The target is a cyclase from a Chloroflexota bacterium.

Target sequence: MVKVIVQHRVIDYDRWLPVFTDHESVRRRHGAIGHSISREIADRNSVVIVNEFATVDGARAFSQDPSLPAAMAAGGVDGVPHVWIADDAETRTY

Starting nanobody, numbered sequentially along the chain: QVQLVESGGGLVQPGRSLRLSCAASGYPIDHIILAWYRQAPGKQRELVASILGDVDTNYADSVKGRFTISRDNGKNTVYLQMNSLKPEDTAVYYCNVGWGKYWGQGTQVTVSS

Co-folded model of the target and the binder:
């Protein structure tokens, strides 16, 4: 499995979330199979999104989809997103 | 707060090469998606190439095999090596960070005999 991990701030989480949700079809077209959203405890407008992709090629294609700039602007993304593309090395539940 | 300055544009003959540079200041470019776009007169701005990390690259079909995007994190700079230039590559080239968040001023590339 391949993760696309994104961290950015948003001006308003409640404005951002619907835009992120509405963008799901683009993620799924590139082979996304799920996601999680986490909000920083110390800064509720700093979000970490982990997207799960079936393939590296799909993850790369998503990260460069031409709809992303407009979606980021519509969602009120504040500052520069940080992005990691990584495959799973270990997953454990305690 | 990112400032982007493009350089390296110019007038060249078809078949020649140019290298564009985009120096970023005010923010480290680590883990940021970096891109080159271009806009020809009367056309929409289009993605030319993008890069995340050293090897996660993507290219427009019209430039594959001719253009190479790269980055030097130590110099906080992104590059576009443009080989085998054609008249249809004539455009203003823009450096971009952060999925449209910050743009440079653009540098003109003109390919003409």
């Amino acid at each position: 499995m391949v993760k696309v991990i994104v961290q950015h701030r948003v001006i308003d989480y409640d404005r951002w979330l619907p835009v992120f949700t509405d963008h799901e079809s683009v993620r799924r077209r590139h082979g996304a199979i799920g996601h999680s959203i986490s909000r920083e405890i110390a800064d509720r407008n700093s979000v970490v999104i982990v997207n799960e992709f079936a393939t590296v090629d799909g993850a790369r294609a998503f990260s460069q989809d031409p709809s992303l700039p407009a979606a980021m602007a519509a969602g009120g993304v504040d500052g520069v997103p940080h992005v990691w593309i990584a495959d799973d090395a270990e997953t454990r539940t305690y | 707060q990112v400032q982007l300055v493009e350089s390296g544009g110019g007038l060249v003959q078809p078949g020649r090469s140019l290298r564009l540079s985009c120096a970023a200041s005010g923010y480290p470019i680590d883990h940021i998606i970096l891109a080159w776009y271009r806009q020809a007169p009367g056309k929409q701005r289009e993605l030319v190439a993008s890069i995340l990390g050293d090897v996660d690259t993507n290219y427009a079909d019209s430039v594959k095999g001719r253009f190479t995007i790269s980055r030097d994190n130590g110099k906080n700079t992104v590059y576009l090596q443009m080989n085998s230039l054609k008249p249809e590559d004539t455009a203003v080239y823009y450096c971009n960070v952060g999925w449209g968040k910050y743009w440079g001023q653009g540098t003109q590339v003109t390919v003409s005999s």

All structures here are computed, and the effect of each substitution is inferred from those predictions rather than measured.

The first mutant combines D30->L in the binder's CDR1 with W99->E in CDR3, and by the model it is less likely to bind than the starting design. Position 30 only grazes target H82 with either side chain. Binder W99, however, nestles among target V6, S63, L68, P69, M72, P81 and V83 and hydrogen-bonds to the S63 backbone, whereas glutamate keeps only P69 and M72. Replacing a broad ring with a charged group in this mostly nonpolar pocket is the probable cost. The starting design remains the incumbent, the best so far.

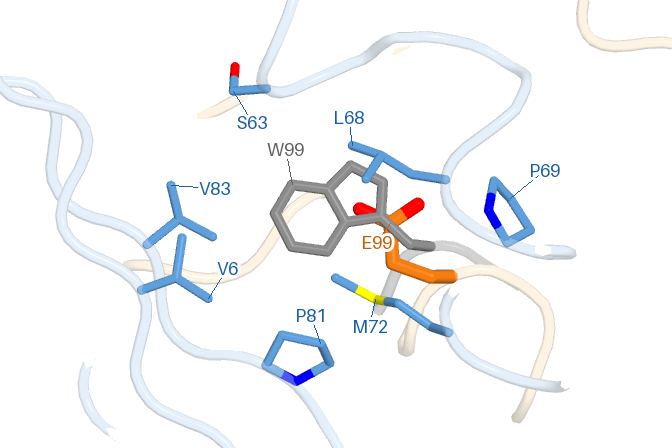
W99->E among target V6, S63, L68, P69, M72, P81 and V83, with the old side chain gray, the new one orange and target residues blue. These views use one predicted model apiece and draw its polar contacts as dashes; the text follows the consensus of the predictions, so the two can differ.

D56->R with T57->D, both in CDR2, leaves the modelled chance of binding about the same. Binder D56 forms a salt bridge with target R60, while the arginine finds no lasting partner and binder V55 moves against R60 instead. Position 57 brushes target Q64 before and after. The salt bridge therefore seems dispensable. Neither substitution is kept.

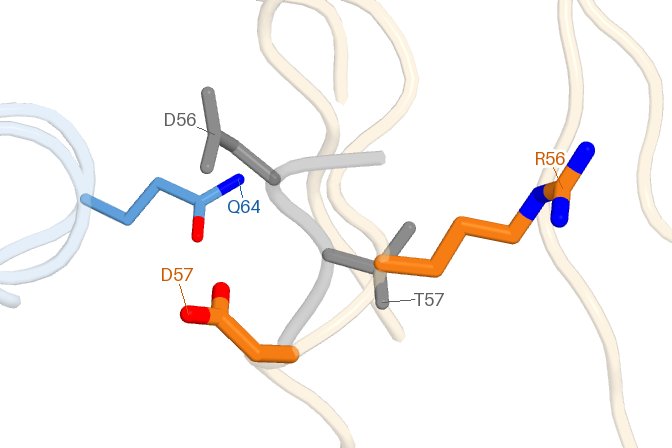
D56->R and T57->D near target Q64, with the old binder laid onto the new pose.

Pairing N58->G in CDR2 with G98->F in CDR3 makes no real difference to the prediction. Glycine 58 trades side-chain contact with target Q64 for a backbone hydrogen bond to it, and F98 reaches target Q64, D65 and P69. Meanwhile binder W99 loses target P69 and binder K101 loses target G79. The gains and losses may cancel, and the incumbent stands.

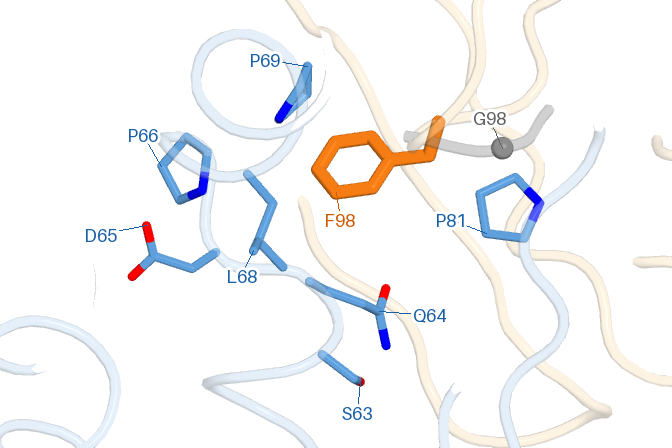
G98->F beside target S63, Q64, D65, P66, L68, P69 and P81.

With I32->F in CDR1 and G98->T in CDR3, the model finds binding less likely. F32 adds target H82 to the isoleucine's contact with V80, and T98 hydrogen-bonds to the backbone of target P81. Elsewhere, binder I33 and V97 gain contacts while Y27, S50 and L52 lose some. The new contacts look reasonable and do not explain the decline, so the pair is dropped with neither singled out.

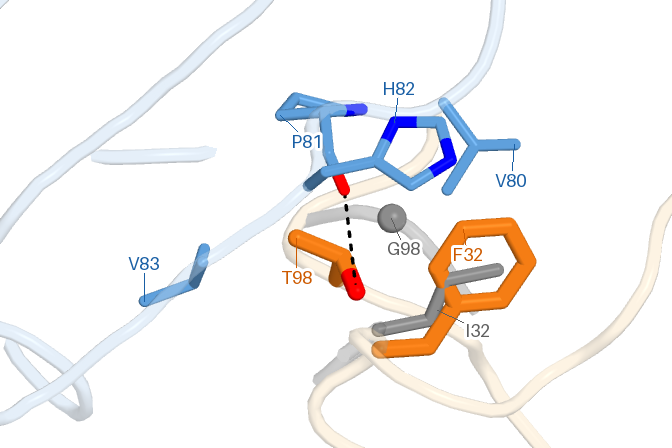
I32->F and G98->T alongside target V80, P81, H82 and V83.

The CDR2 mutant carrying I51->R and L52->F is also less likely to bind, by the model, and is discarded. In the incumbent, I51 hardly reaches target Q64, while L52 rests on the nonpolar strand residues V83 and I85 of the target. The mutant cannot be placed reliably, so its contacts offer no explanation. Either the new charge or the larger ring could be disruptive.

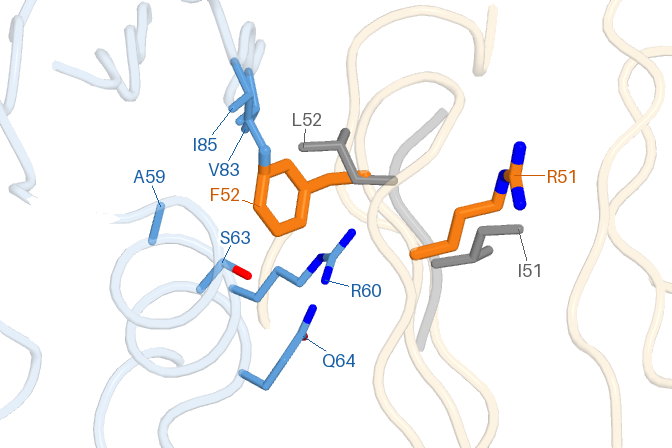
L52->F and I51->R near target A59, R60, S63, Q64, V83 and I85.

I32->V together with L52->D makes predicted binding far less likely. Again the model settles on no trustworthy arrangement. Valine shortens the side chain that meets target V80, and aspartate puts a charge where leucine meets target V83 and I85. Weakening both nonpolar contacts at once plausibly accounts for the result, and the incumbent is unchanged.

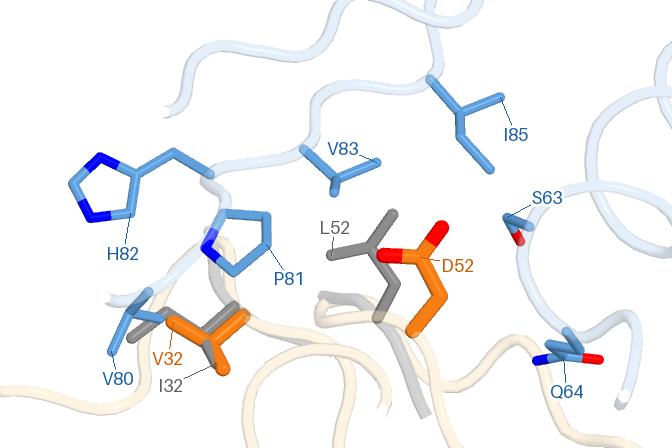
L52->D and I32->V with target S63, Q64, V80 to V83, and I85.

N58->K in CDR2 and K101->Q in CDR3 give a mutant that the model considers more likely to bind. K58 lies against target Q64, as the asparagine does. Q101 keeps the lysine's contact with target G79 and adds V77. Binder V97 and Y102 also gain contacts with this target loop, at V80 and G79 respectively, although binder S50 sits less closely against Q64. A closer fit of CDR3 to the loop may be the benefit, but the two substitutions are not separated. Both enter the new incumbent.

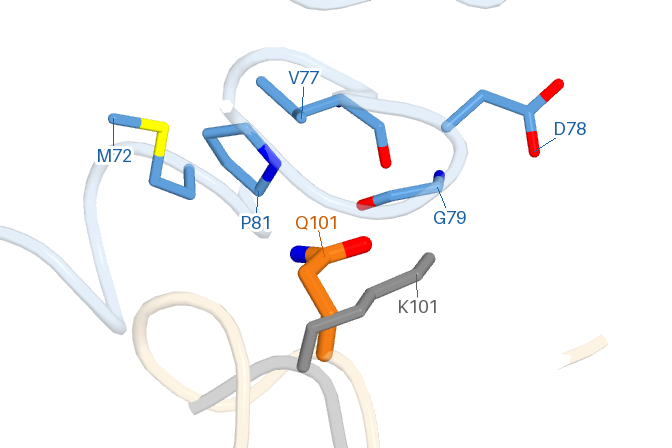
K101->Q beside target M72, V77, D78, G79 and P81.

Adding S50->L in CDR2 and Q101->N leaves the mutant about as likely to bind as the incumbent, by the model. Leucine replaces the serine's hydrogen bond to target Q64 with simple contact, and the shorter asparagine falls away from target V77 and G79. Binder I33 gains target S63, while binder D56 loses a backbone hydrogen bond to Q64. Neither the serine's bond nor the reach of residue 101 appears essential. The pair is not adopted.

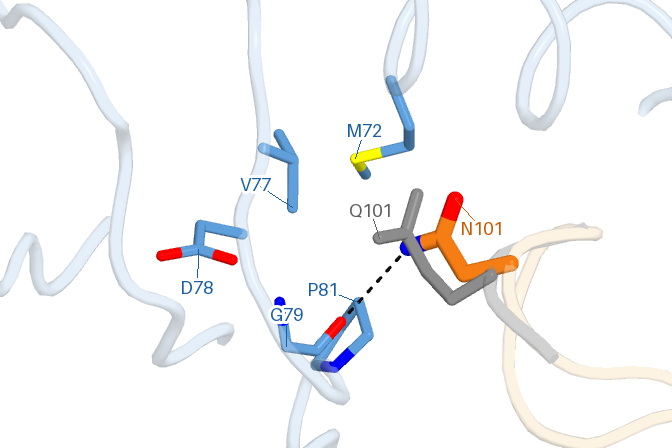
Q101->N beside target M72, V77, D78, G79 and P81.

H31->T in CDR1 with D56->W in CDR2 lowers the modelled likelihood of binding. Threonine preserves the backbone pairing with target V83 and hydrogen-bonds to H82, but gives up the histidine's ring contact and hydrogen bond with target W84. W56 spreads over the target's V56, R60 and I85 without the aspartate's polar bonds, and binder W99 slips off target P69. The loss at W84 is a plausible cause, though the bulky tryptophan may contribute. The incumbent stays.

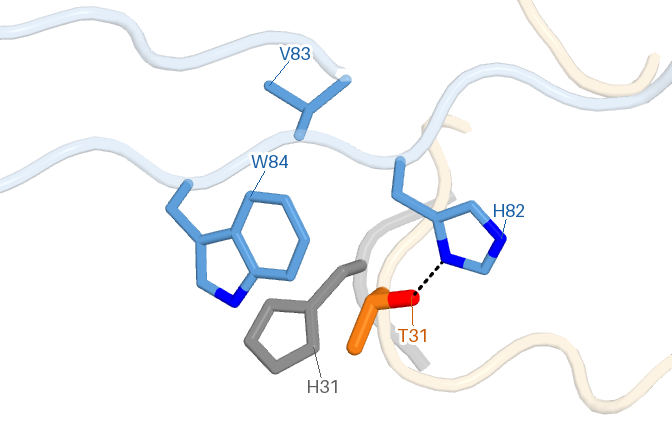
H31->T against target H82, V83 and W84.

The model rates I51->M with L52->W far less likely to bind, and neither is retained. Position 51 remains marginal to target Q64. W52 keeps target V83 and I85 and adds W84, but binder S50 loses its hydrogen bond to Q64 and binder V97 leaves target V80, even as binder V2 reaches it. The large ring may shift the binder as a whole, although these modest contact changes hardly explain so large a drop.

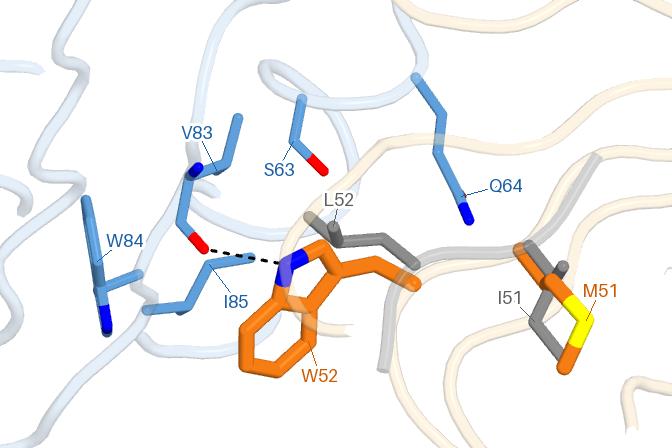
L52->W and I51->M near target S63, Q64, V83, W84 and I85.

When D56->W is paired with W99->R, binding becomes far less likely in the model. W56 again covers the target's V56, R60 and I85. Arginine 99 retains the hydrogen bond to the target S63 backbone and touches L68, P69 and M72, but loses P81 and V83. New contacts from binder H31 and Q101 do not compensate. As with glutamate, a charged side chain apparently cannot bridge the target's helix and strand as tryptophan does, though W56 may share the blame. The mutant is set aside.

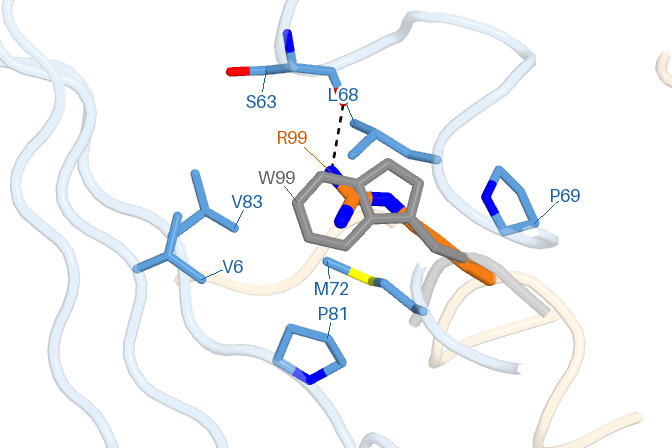
W99->R among target V6, S63, L68, P69, M72, P81 and V83.

I33->N in CDR1 and L52->Y produce a mutant that is predicted to be less likely to bind. The incumbent's I33 leans on target Q64, whereas asparagine only skims V83. Tyrosine 52 loses the leucine's hold on target V83 and I85, making just glancing contact with Q64 and I85. Both positions disengage, which suggests that compact nonpolar side chains suit them better. The incumbent keeps I33 and L52.

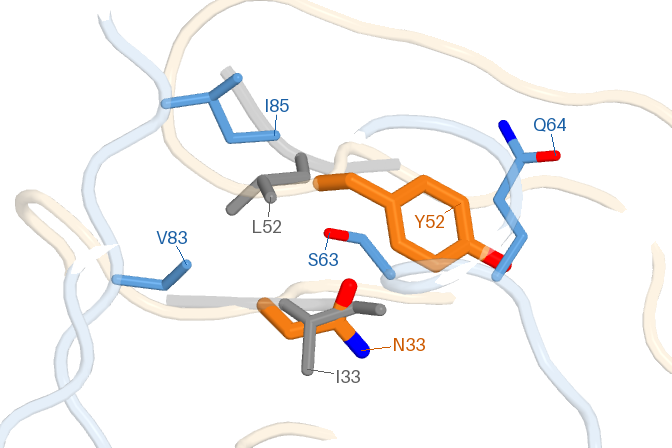
L52->Y and I33->N near target S63, Q64, V83 and I85.

The CDR2 pair G53->V and D56->S raises the likelihood of binding, by the model. Glycine 53 has no consistent contact, but valine settles onto target V83 and I85. Serine 56 still touches target R60, without the salt bridge or the backbone hydrogen bond to Q64. Binder H31 and I33 gain contacts with target V83 as binder L52 releases it, and binder V2 takes over from Y27 at target V80. Better coverage of the nonpolar strand is the likeliest benefit, although valine is not tested alone. This mutant becomes the incumbent.

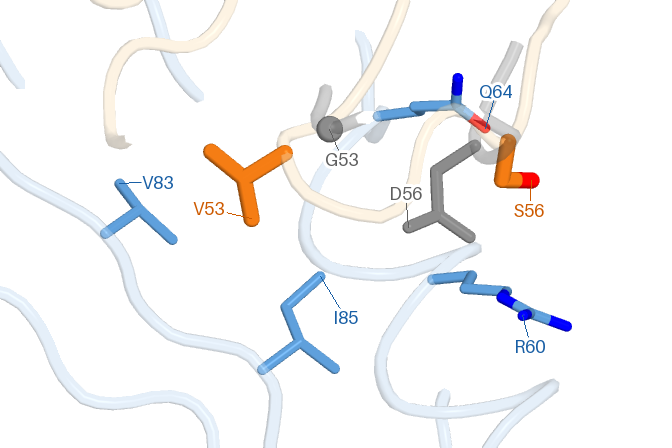
D56->S and G53->V with target R60, Q64, V83 and I85.

Y27->G with I32->Y, both in CDR1, is more likely to bind according to the model. Removing the tyrosine at 27 sacrifices its contact and hydrogen bond with target H82, but the new tyrosine at 32 covers both V80 and H82. Binder H31 also gains target H82, binder V53 reaches target W84, and binder Q101 hydrogen-bonds to the target G79 backbone while losing P81. F32 reaches the same residues as Y32 in an unsuccessful mutant, so the gain may depend on the hydroxyl, the room left at 27, or the other intervening differences. Both substitutions are carried forward.

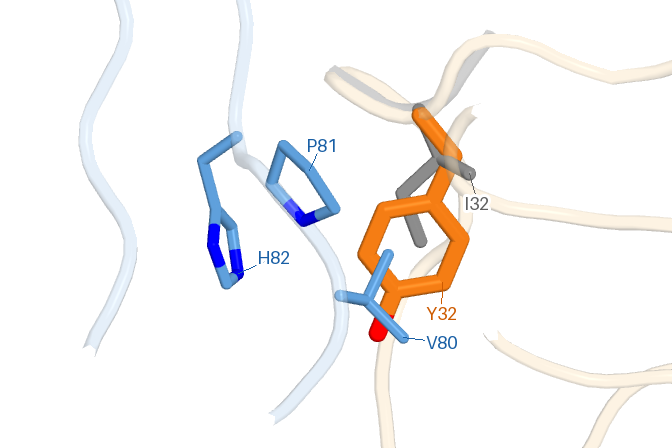
I32->Y beside target V80, P81 and H82.

Predicted binding is far less likely with I51->L in CDR2 and V97->Y in CDR3. Neither residue at 51 holds a contact with the target. Binder V97 sits against target V80, which the tyrosine scarcely touches. Binder W99 also loses target P69, and binder Q101 loses both V77 and its hydrogen bond to G79. The bulkier residue may unseat CDR3, though an indirect effect of L51 cannot be excluded. The incumbent holds.

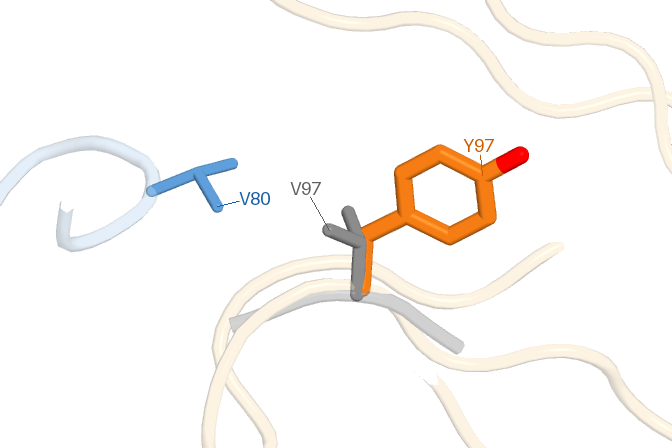
V97->Y next to target V80.

Q101->R and Y102->L in CDR3 leave the model's expectation of binding essentially unchanged. Arginine extends across target M72, A73, V77, G79 and P81, and its hydrogen bond goes to the backbone of V77 instead of G79. Leucine 102 keeps target V80 but loses G79, and binder V2 leaves V80. The wider reach at 101 brings no net benefit in this pairing, which is not kept.

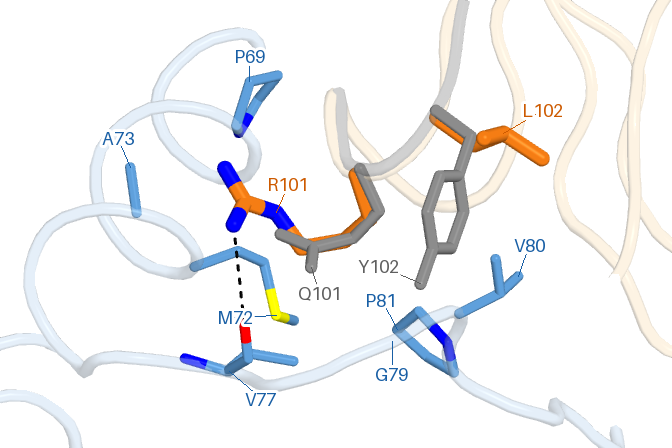
Q101->R and Y102->L with target P69, M72, A73, V77, G79, V80 and P81.

Reverting Y32->I alongside S56->T makes the design less likely to bind, by the model. Isoleucine retains target V80 but not H82, and binder V53 loses target W84. Threonine 56 adds a hydrogen bond to target R60, which does not rescue the mutant. With Y27 already gone, the ring at 32 is probably needed to cover H82, although threonine may have a cost of its own. The incumbent is retained.

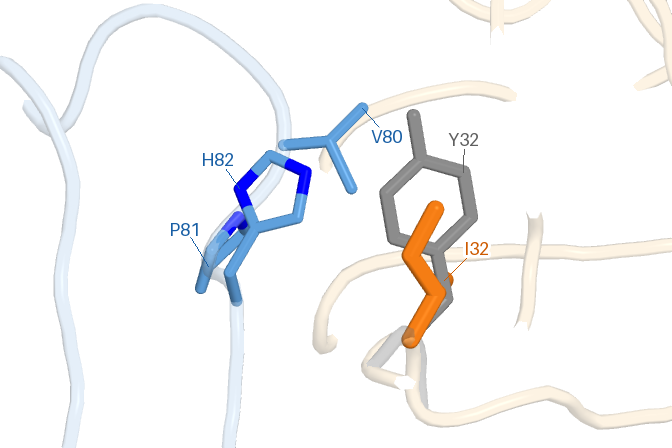
Y32->I beside target V80, P81 and H82.

The best design overall carries Y27->G, I32->Y, G53->V, D56->S, N58->K and K101->Q. By the model it is far more likely to bind than the starting nanobody, and its interface is predicted with confidence.

Final sequence: QVQLVESGGGLVQPGRSLRLSCAASGGPIDHYILAWYRQAPGKQRELVASILVDVSTKYADSVKGRFTISRDNGKNTVYLQMNSLKPEDTAVYYCNVGWGQYWGQGTQVTVSS

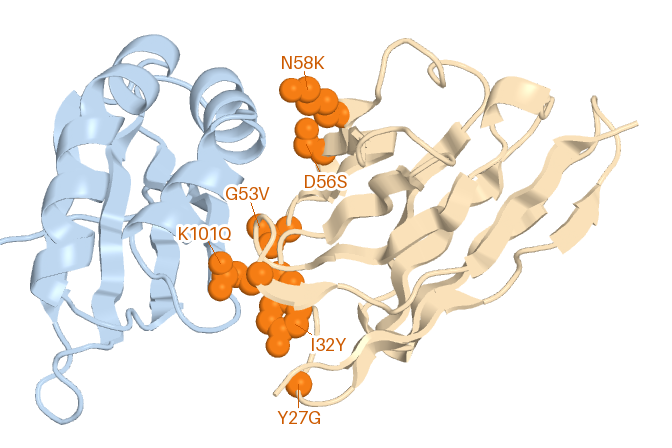
The whole final complex, with the target pale blue, the binder pale orange and side chains that differ from the start as orange spheres.

The predictions favor a binder that fills the target's nonpolar pocket and covers the adjoining strand and loop. Tryptophan at binder position 99 occupies the pocket formed by target V6, L68, P69, M72, P81 and V83 and hydrogen-bonds to the S63 backbone. Along the strand, the preferred combination is binder H31 pairing with target V83 and contacting W84, a tyrosine at 32 over target V80 and H82 with glycine at 27, and compact hydrophobic side chains at 33, 52 and 53 around target V83 and I85. Valine at binder 97 fits against target V80.

The polar margins look more tolerant. Binder S50 and K58 meet target Q64, and Q101 meets the V77 to G79 loop, but alternatives at all three appear in mutants that fare no worse. A salt bridge from binder 56 seems unnecessary: serine serves there in the final design, where binder D54 pairs with target R60.

The predictions argue against charge at binder 99, aromatic or acidic residues at 52, tryptophan at 56 and tyrosine at 97, and every mutant that replaces binder I51 also does worse. Since all substitutions come in pairs, these preferences are inferences, best supported at 52 and 99, where different replacements point the same way.